How does a binder grip a surface where small and nonpolar side chains lie among hydroxyls, amides and charges of both signs? That is the problem posed by this site, made of strands and loops, on a DUF3558 domain-containing protein from Actinokineospora spheciospongiae.

Target sequence: MASLDPCEMLTDAQKRTLGVTGEPKPNETTSSKYCQWQVDDNPAVPDGYALGVLVFPESGIDQVNAVGEKTPVTVGSRRAIQSVRAGGSVCAISIEVTATSRVDVQASGDDAPELCTAALDAAKVVEPELP

Starting nanobody: QVQLQESGGGLVQAGGSLRLSCAASGRGFSIIDMGWFRQAPGKEREFVAAIDFLFDRTNYADSVKGRFTISRDNAKNTVYLQMNSLKPEDTAVYYCAALAYDPRGTDIAYWGQGTQVTVSS

The predicted pose of the binder on its target:
């Protein structure tokens, strides 16, 4: 978990499949390392969106708490939670790695229904790279 | 712990303006978004505006687009709601909300106590 580098979790081929057009931008919060990319080549979201991959080495999916709607989903064989925040402008898929760790894949943009589909598609690409 | 403190509410005539502020205080947390909800008497609480702090995106309810602007102070965990061209329909208690990660990565939602905005005709 702590050794995962979110900026290295997507291959160039996977980035092309997802429509990534921008360079990786690494960053961090008090509890996660994350990377973001601009996506402009996904026709389902023509205005573009920001894709984020966040690694939480000490926070599992049972600790996800959202102001908006929260929906259990499955990614591969893993438990996950779809959540919407910021009034619909962010949709996140939080994927269980262990009972106390997770990876979030999120899409931030203008159109909430399309953002959740985009985030889920990206989560399915990220999930095989998880331990 | 995070505490949210709203300010800037009050009474204003239709067509007027108000600016709300919400300051988040506390140590060891990362705010990931902040926003505003409002509740008029006899109605359900509704979304007004939000900023995603991770990717710097803003969003607005359709009823306030073009009239309200949400912004943040980059050096502080403070957001502002500039409300222009106010209508009597904007009368409500306005609540600040924030989602944050604590030092261990637990996601925590916080709500302010609310500030009254009254728009007279």
């Amino acid at each position: 978990m702590a050794s995962l580098d979110p900026c290295e979790m997507l291959t160039d081929a996977q980035k092309r499949t997802l429509g990534v057009t921008g360079e990786p931008k690494p960053n961090e919060t008090t509890s996660s390392k994350y990377c973001q990319w601009q996506v402009d080549d996904n026709p389902a979201v023509p205005d573009g969106y920001a894709l984020g991959v966040l690694v939480f080495p000490e926070s599992g999916i049972d600790q996800v708490n959202a102001v908006g709607e929260k929906t259990p989903v499955t990614v591969g064989s893993r438990r996950a939670i779809q959540s919407v925040r910021a009034g619909g402008s962010v949709c996140a898929i939080s994927i269980e790695v262990t009972a106390t760790s997770r990876v979030d894949v999120q899409a931030s943009g203008d159109d909430a229904p399309e953002l959740c589909t985009a985030a889920l598609d990206a989560a399915k690409v990220v999930e095989p790279e998880l331990p | 712990q995070v505490q949210l403190q709203e300010s800037g509410g009050g009474l204003v005539q239709a067509g007027g303006s108000l600016r709300l502020s919400c300051a988040a205080s506390g140590r060891g947390f990362s705010i990931i978004d902040m926003g505003w909800f409002r509740q008029a008497p006899g109605k359900e609480r509704e979304f007004v505006a939000a900023i995603d702090f991770l990717f710097d995106r803003t969003n607005y309810a359709d009823s306030v687009k073009g009239r309200f602007t949400i912004s943040r102070d980059n050096a502080k965990n403070t957001v502002y709601l500039q409300m222009n061209s106010l209508k009597p329909e904007d009368t409500a208690v306005y609540y600040c909300a924030a989602l944050a990660y604590d030092p261990r990565g637990t996601d925590i939602a916080y709500w302010g106590q609310g500030t009254q905005v009254t728009v007279s005709s």

Structures and outcomes alike are computed, with no experimental confirmation. Residues are numbered sequentially along each chain, not by an antibody scheme, and every mutation is in the binder.

## Step 1: D107Q

Is the D107Q variant predicted to bind more tightly than the starting design? Yes, far more tightly. In CDR3, aspartate merely rests against target N65. Glutamine hydrogen-bonds to that residue's backbone and touches target V64, while its own backbone pairs with target Q63 and N65. A longer, neutral side chain seems to suit this loop. The variant becomes the running best.

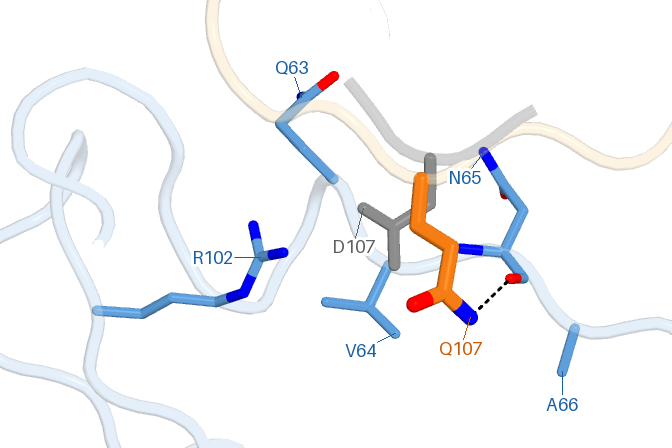
D107Q beside target Q63, V64 and N65, with the old side chain gray, the new one orange and target residues blue. In every panel, a dashed line is a polar contact in that particular model; a bond that most other predictions lack is treated as absent in the text.

## Step 2: D33M and D52S

How does D33M with D52S rate for predicted binding? Very harmful. Both aspartates, in CDR1 and CDR2, lose salt bridges to target R85. Methionine lies against target A86, while serine finds no lasting partner. Blame cannot be divided between the mutations, and neither is kept.

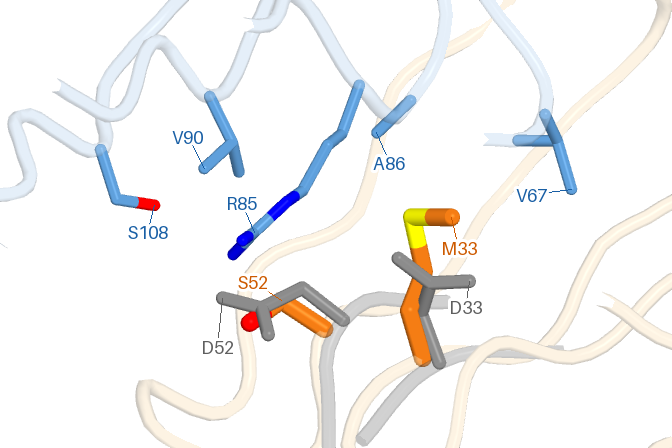
D33M and D52S near target R85, A86 and V90.

## Step 3: L54G

Is L54G expected to make the binder stick better? No, it makes binding worse. This CDR2 leucine leans on target Y34, and glycine has no side chain to replace it. CDR1 also loses hydrogen bonds to target T30, so leucine may help seat the neighboring loop. It stays.

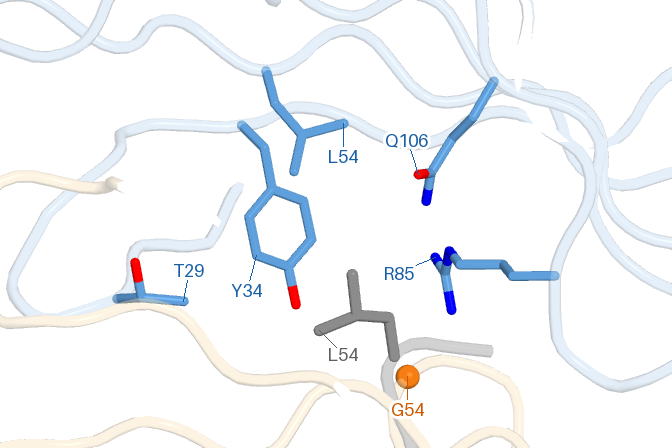
L54G near target T29 and Y34.

## Step 4: S30E

Plainly, does S30E help or harm predicted binding? Neither, really. Glutamate in CDR1 reproduces serine's contact with target T29 and its hydrogen bonds to target T30, so either polar residue appears to serve. The running best is unchanged.

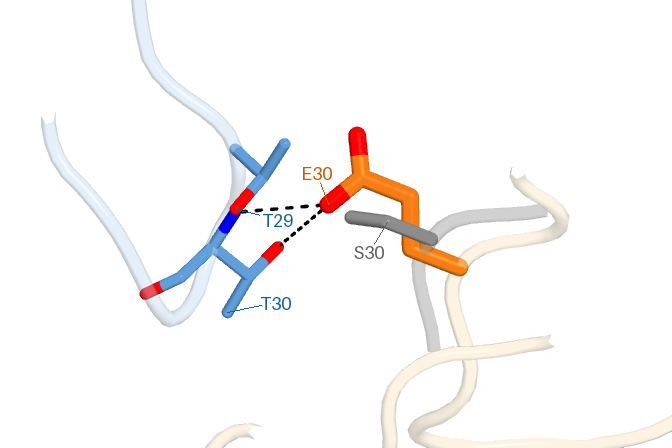
S30E beside target T29 and T30.

## Step 5: S30E and L99D

With S30E and L99D together, is the binder modelled to hold more tightly than the running best? Yes, more tightly. In CDR3, leucine touches target A66, V67 and R85. Aspartate keeps the latter two contacts and adds a hydrogen bond to the V67 backbone, while binder R104 and T106 gain partners. Since S30E alone is neutral, L99D probably supplies the gain. Both are carried forward.

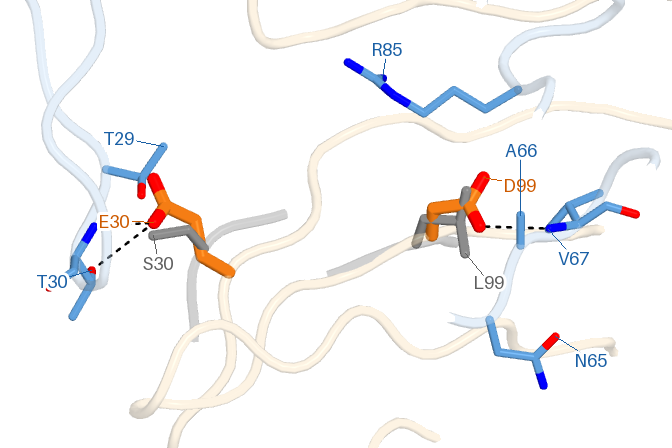
L99D and S30E with target T29, T30, V67 and R85.

## Step 6: D52S and G105L

What is the predicted verdict on D52S with G105L? Strongly harmful. Serine hydrogen-bonds to target S108 but gives up the R85 salt bridge and V90 contact. Leucine in CDR3 loses glycine's backbone hydrogen bond to target R102 without finding a stable replacement, and the binder shifts position. Either mutation could be responsible, and both are dropped.

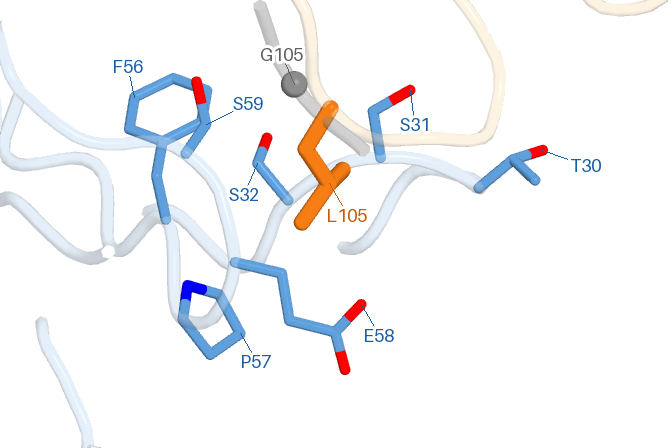
G105L near target S31, F56, E58 and S59.

## Step 7: Y101A

Does Y101A improve the computed grip? No, it weakens it. The CDR3 tyrosine lies against target T29 and F56, whereas alanine only grazes target S31. Binder D52 also loses its salt bridge. The broad ring probably fills space that a methyl group cannot, and tyrosine is retained.

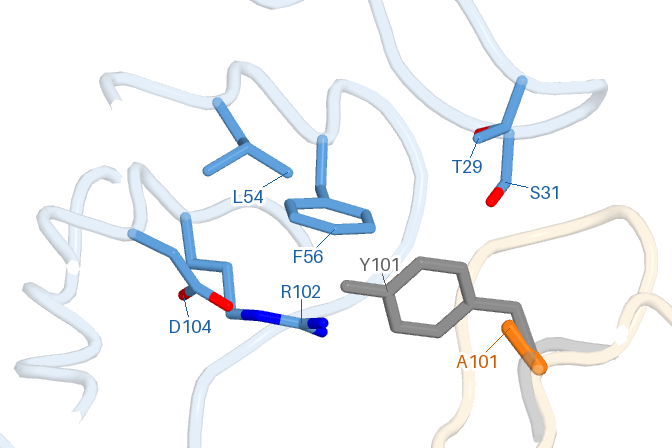
Y101A near target T29, S31 and F56.

## Step 8: Q107D

Does the reversal Q107D help or harm in the model? It harms binding. Aspartate again rests on target N65 without glutamine's hydrogen bonds to its backbone, and binder D52 loses its salt bridge. This agrees with step 1, so glutamine stays.

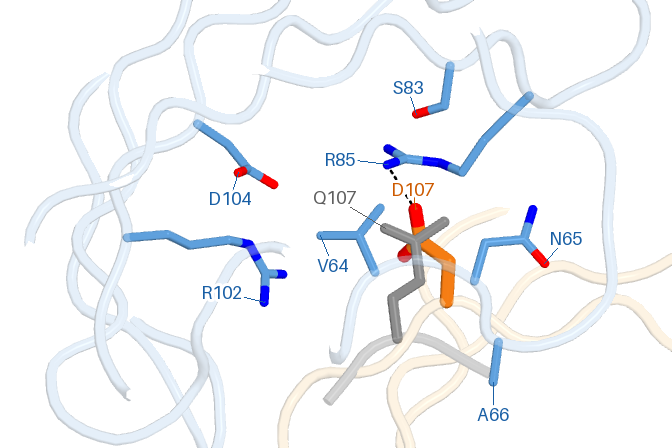
Q107D near target N65, R85 and D104.

## Step 9: A109Q

Is the A109Q variant expected to bind more tightly than the running best? No, less tightly. The CDR3 alanine sits against target A66 and V67. Glutamine keeps only V67 and costs binder F37 its contact there. This nonpolar patch may have little room for a long polar side chain, and alanine remains.

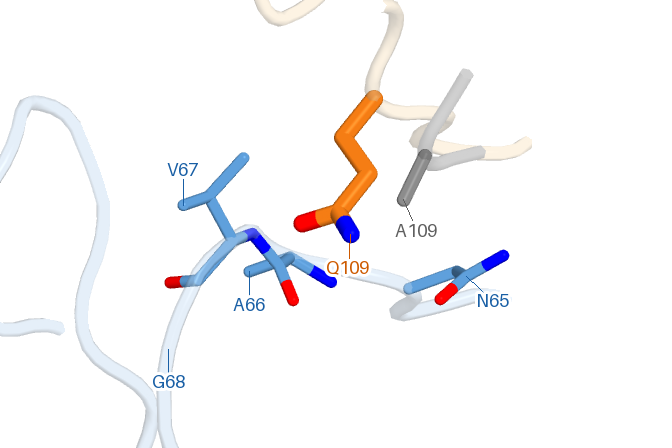
A109Q beside target A66 and V67.

## Step 10: L54Y

How should L54Y be rated for predicted binding? Harmful, most likely. Leucine now only brushes the target around Y34, and tyrosine does no more. Meanwhile binder E30 loses its hydrogen bonds to target T30, and binder Y101 leaves target T29. As with glycine, the cost may lie in disturbing neighbors. Leucine is kept.

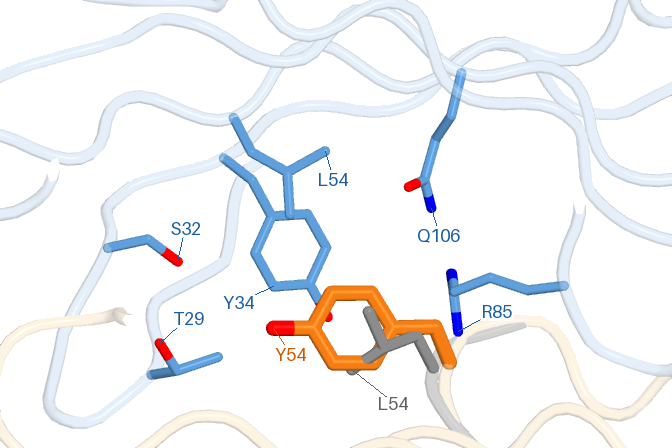
L54Y near target T29, Y34 and Q106.

## Step 11: Q107E

Would Q107E make the binder stick better in the model? No, it makes binding worse. Glutamate preserves backbone pairing with target N65 and adds a salt bridge to target R85, but it approaches the negative target D104 and lacks glutamine's side-chain bond to the N65 backbone. An amide can donate that bond and a carboxylate cannot, which may explain why both acids trail glutamine. The mutation is discarded.

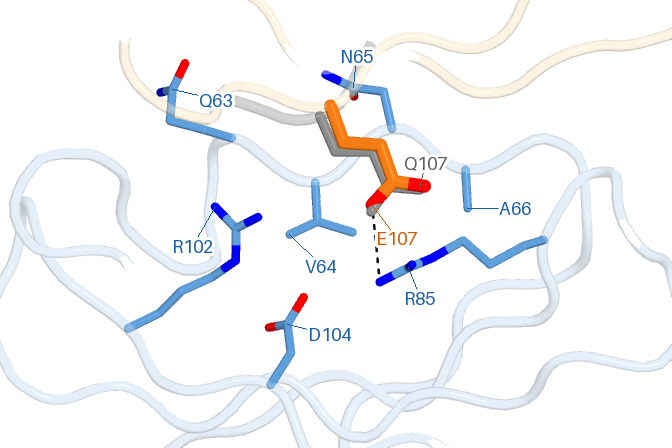
Q107E among target N65, R85 and D104.

## Step 12: Y101V

Simply put, does Y101V help or harm predicted binding? It harms it greatly. Valine only skims target S31 and F56, losing tyrosine's hold on T29 and F56, and binder R104 and T106 lose contacts too. A short nonpolar group again seems a poor substitute, though the contacts do not explain why the drop exceeds alanine's. Tyrosine stays.

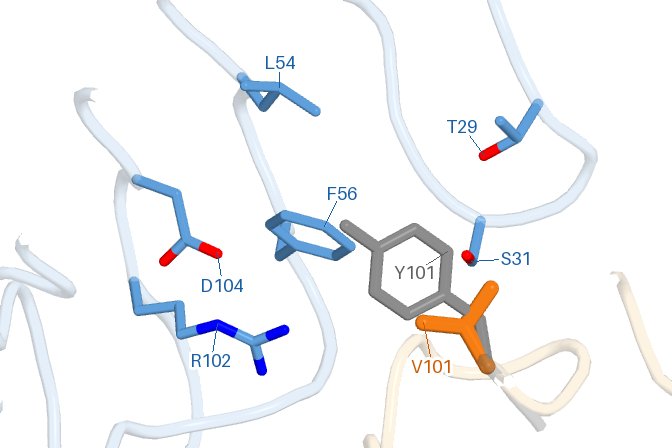
Y101V near target T29, S31 and F56.

## Step 13: D33Y

Is the D33Y variant computed to bind more tightly than the running best? No, far less tightly. Tyrosine still touches target R85 but loses aspartate's salt bridge and A86 contact. Binder I32 and D52 lose their interactions with R85 as well, suggesting that the bulky ring disrupts the group around this arginine. It is not adopted.

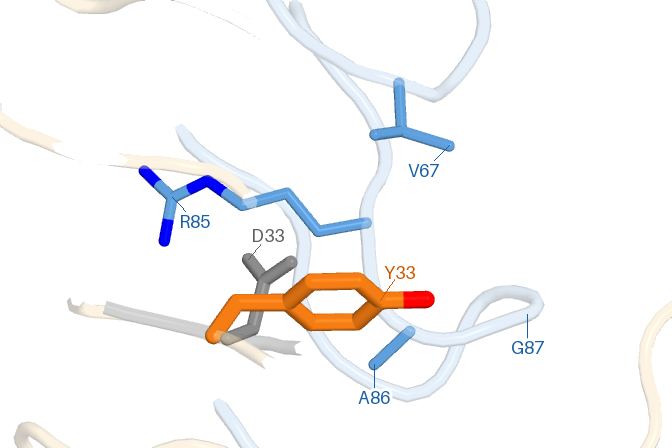
D33Y beside target R85 and A86.

## Step 14: D99H and P103Q

How do D99H and P103Q rate together for predicted binding? Neutral, most likely. Histidine preserves the hydrogen bond to the target V67 backbone and the contacts with V67 and R85, adding A66. Further along CDR3, glutamine grazes target S31 just as proline does. Unless the effects cancel, hydrogen bonding may matter more than charge at position 99. The running best stands.

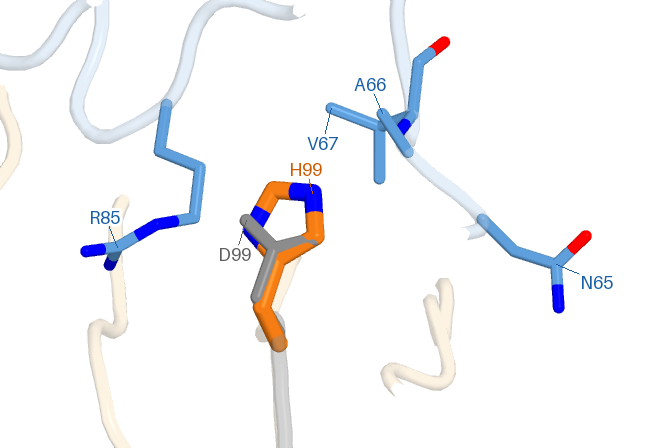
D99H near target A66, V67 and R85.

## Step 15: D33S

Is D33S predicted to make the binder stick better? Yes, it improves binding. Serine gives up the salt bridge and makes only slight contact with target R85 and A86. Elsewhere, binder F55 gains target V90, and binder Y101 hydrogen-bonds to target Q106. Set beside tyrosine, this suggests that small size matters more here than charge, perhaps by letting neighbors settle. The mutation is kept.

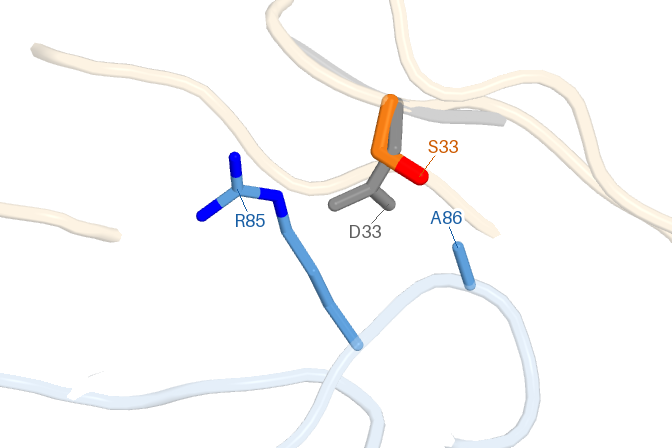
D33S beside target R85 and A86.

## What the target wants

The best design overall carries S30E, D33S, L99D and D107Q, and is predicted to bind far better than the start, with a confidently modelled interface.

Its sequence: QVQLQESGGGLVQAGGSLRLSCAASGRGFEIISMGWFRQAPGKEREFVAAIDFLFDRTNYADSVKGRFTISRDNAKNTVYLQMNSLKPEDTAVYYCAADAYDPRGTQIAYWGQGTQVTVSS

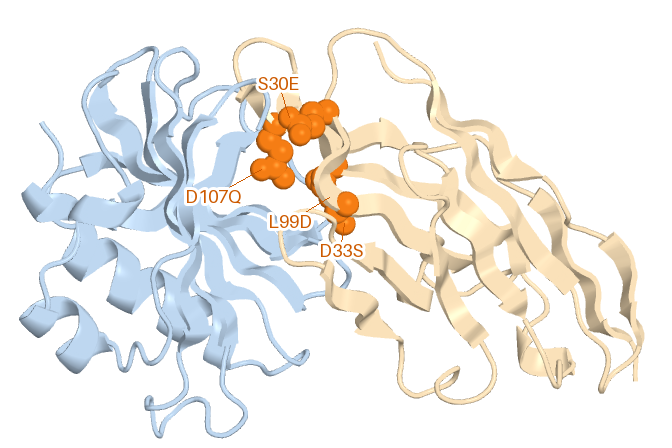
The whole final complex, with the target pale blue, the binder pale orange and side chains that differ from the start as orange spheres.

In CDR3, the predictions favor a neutral amide at 107 and a polar residue at 99, bonding to the backbones of target N65 and V67. They favor a large aromatic at 101 against target T29 and F56, and alanine at 109 against target A66 and V67.

In CDR1, they favor a small serine at 33 and accept serine or glutamate at 30. In CDR2, they favor leucine at 54. Binder D52 pairs with target R85 and is worth keeping, although it is never changed alone. Binder F55 covers the target's strands, R57 pairs with target D110, and N59 bonds to the backbone of target A86 and G87, but these positions go untested.

The predictions argue against acids at 107, bulk at 33, short side chains at 101, glutamine at 109, and glycine or tyrosine at 54. A salt bridge to target R85 is no guarantee of improvement, since the fit of the surrounding residues appears to matter too.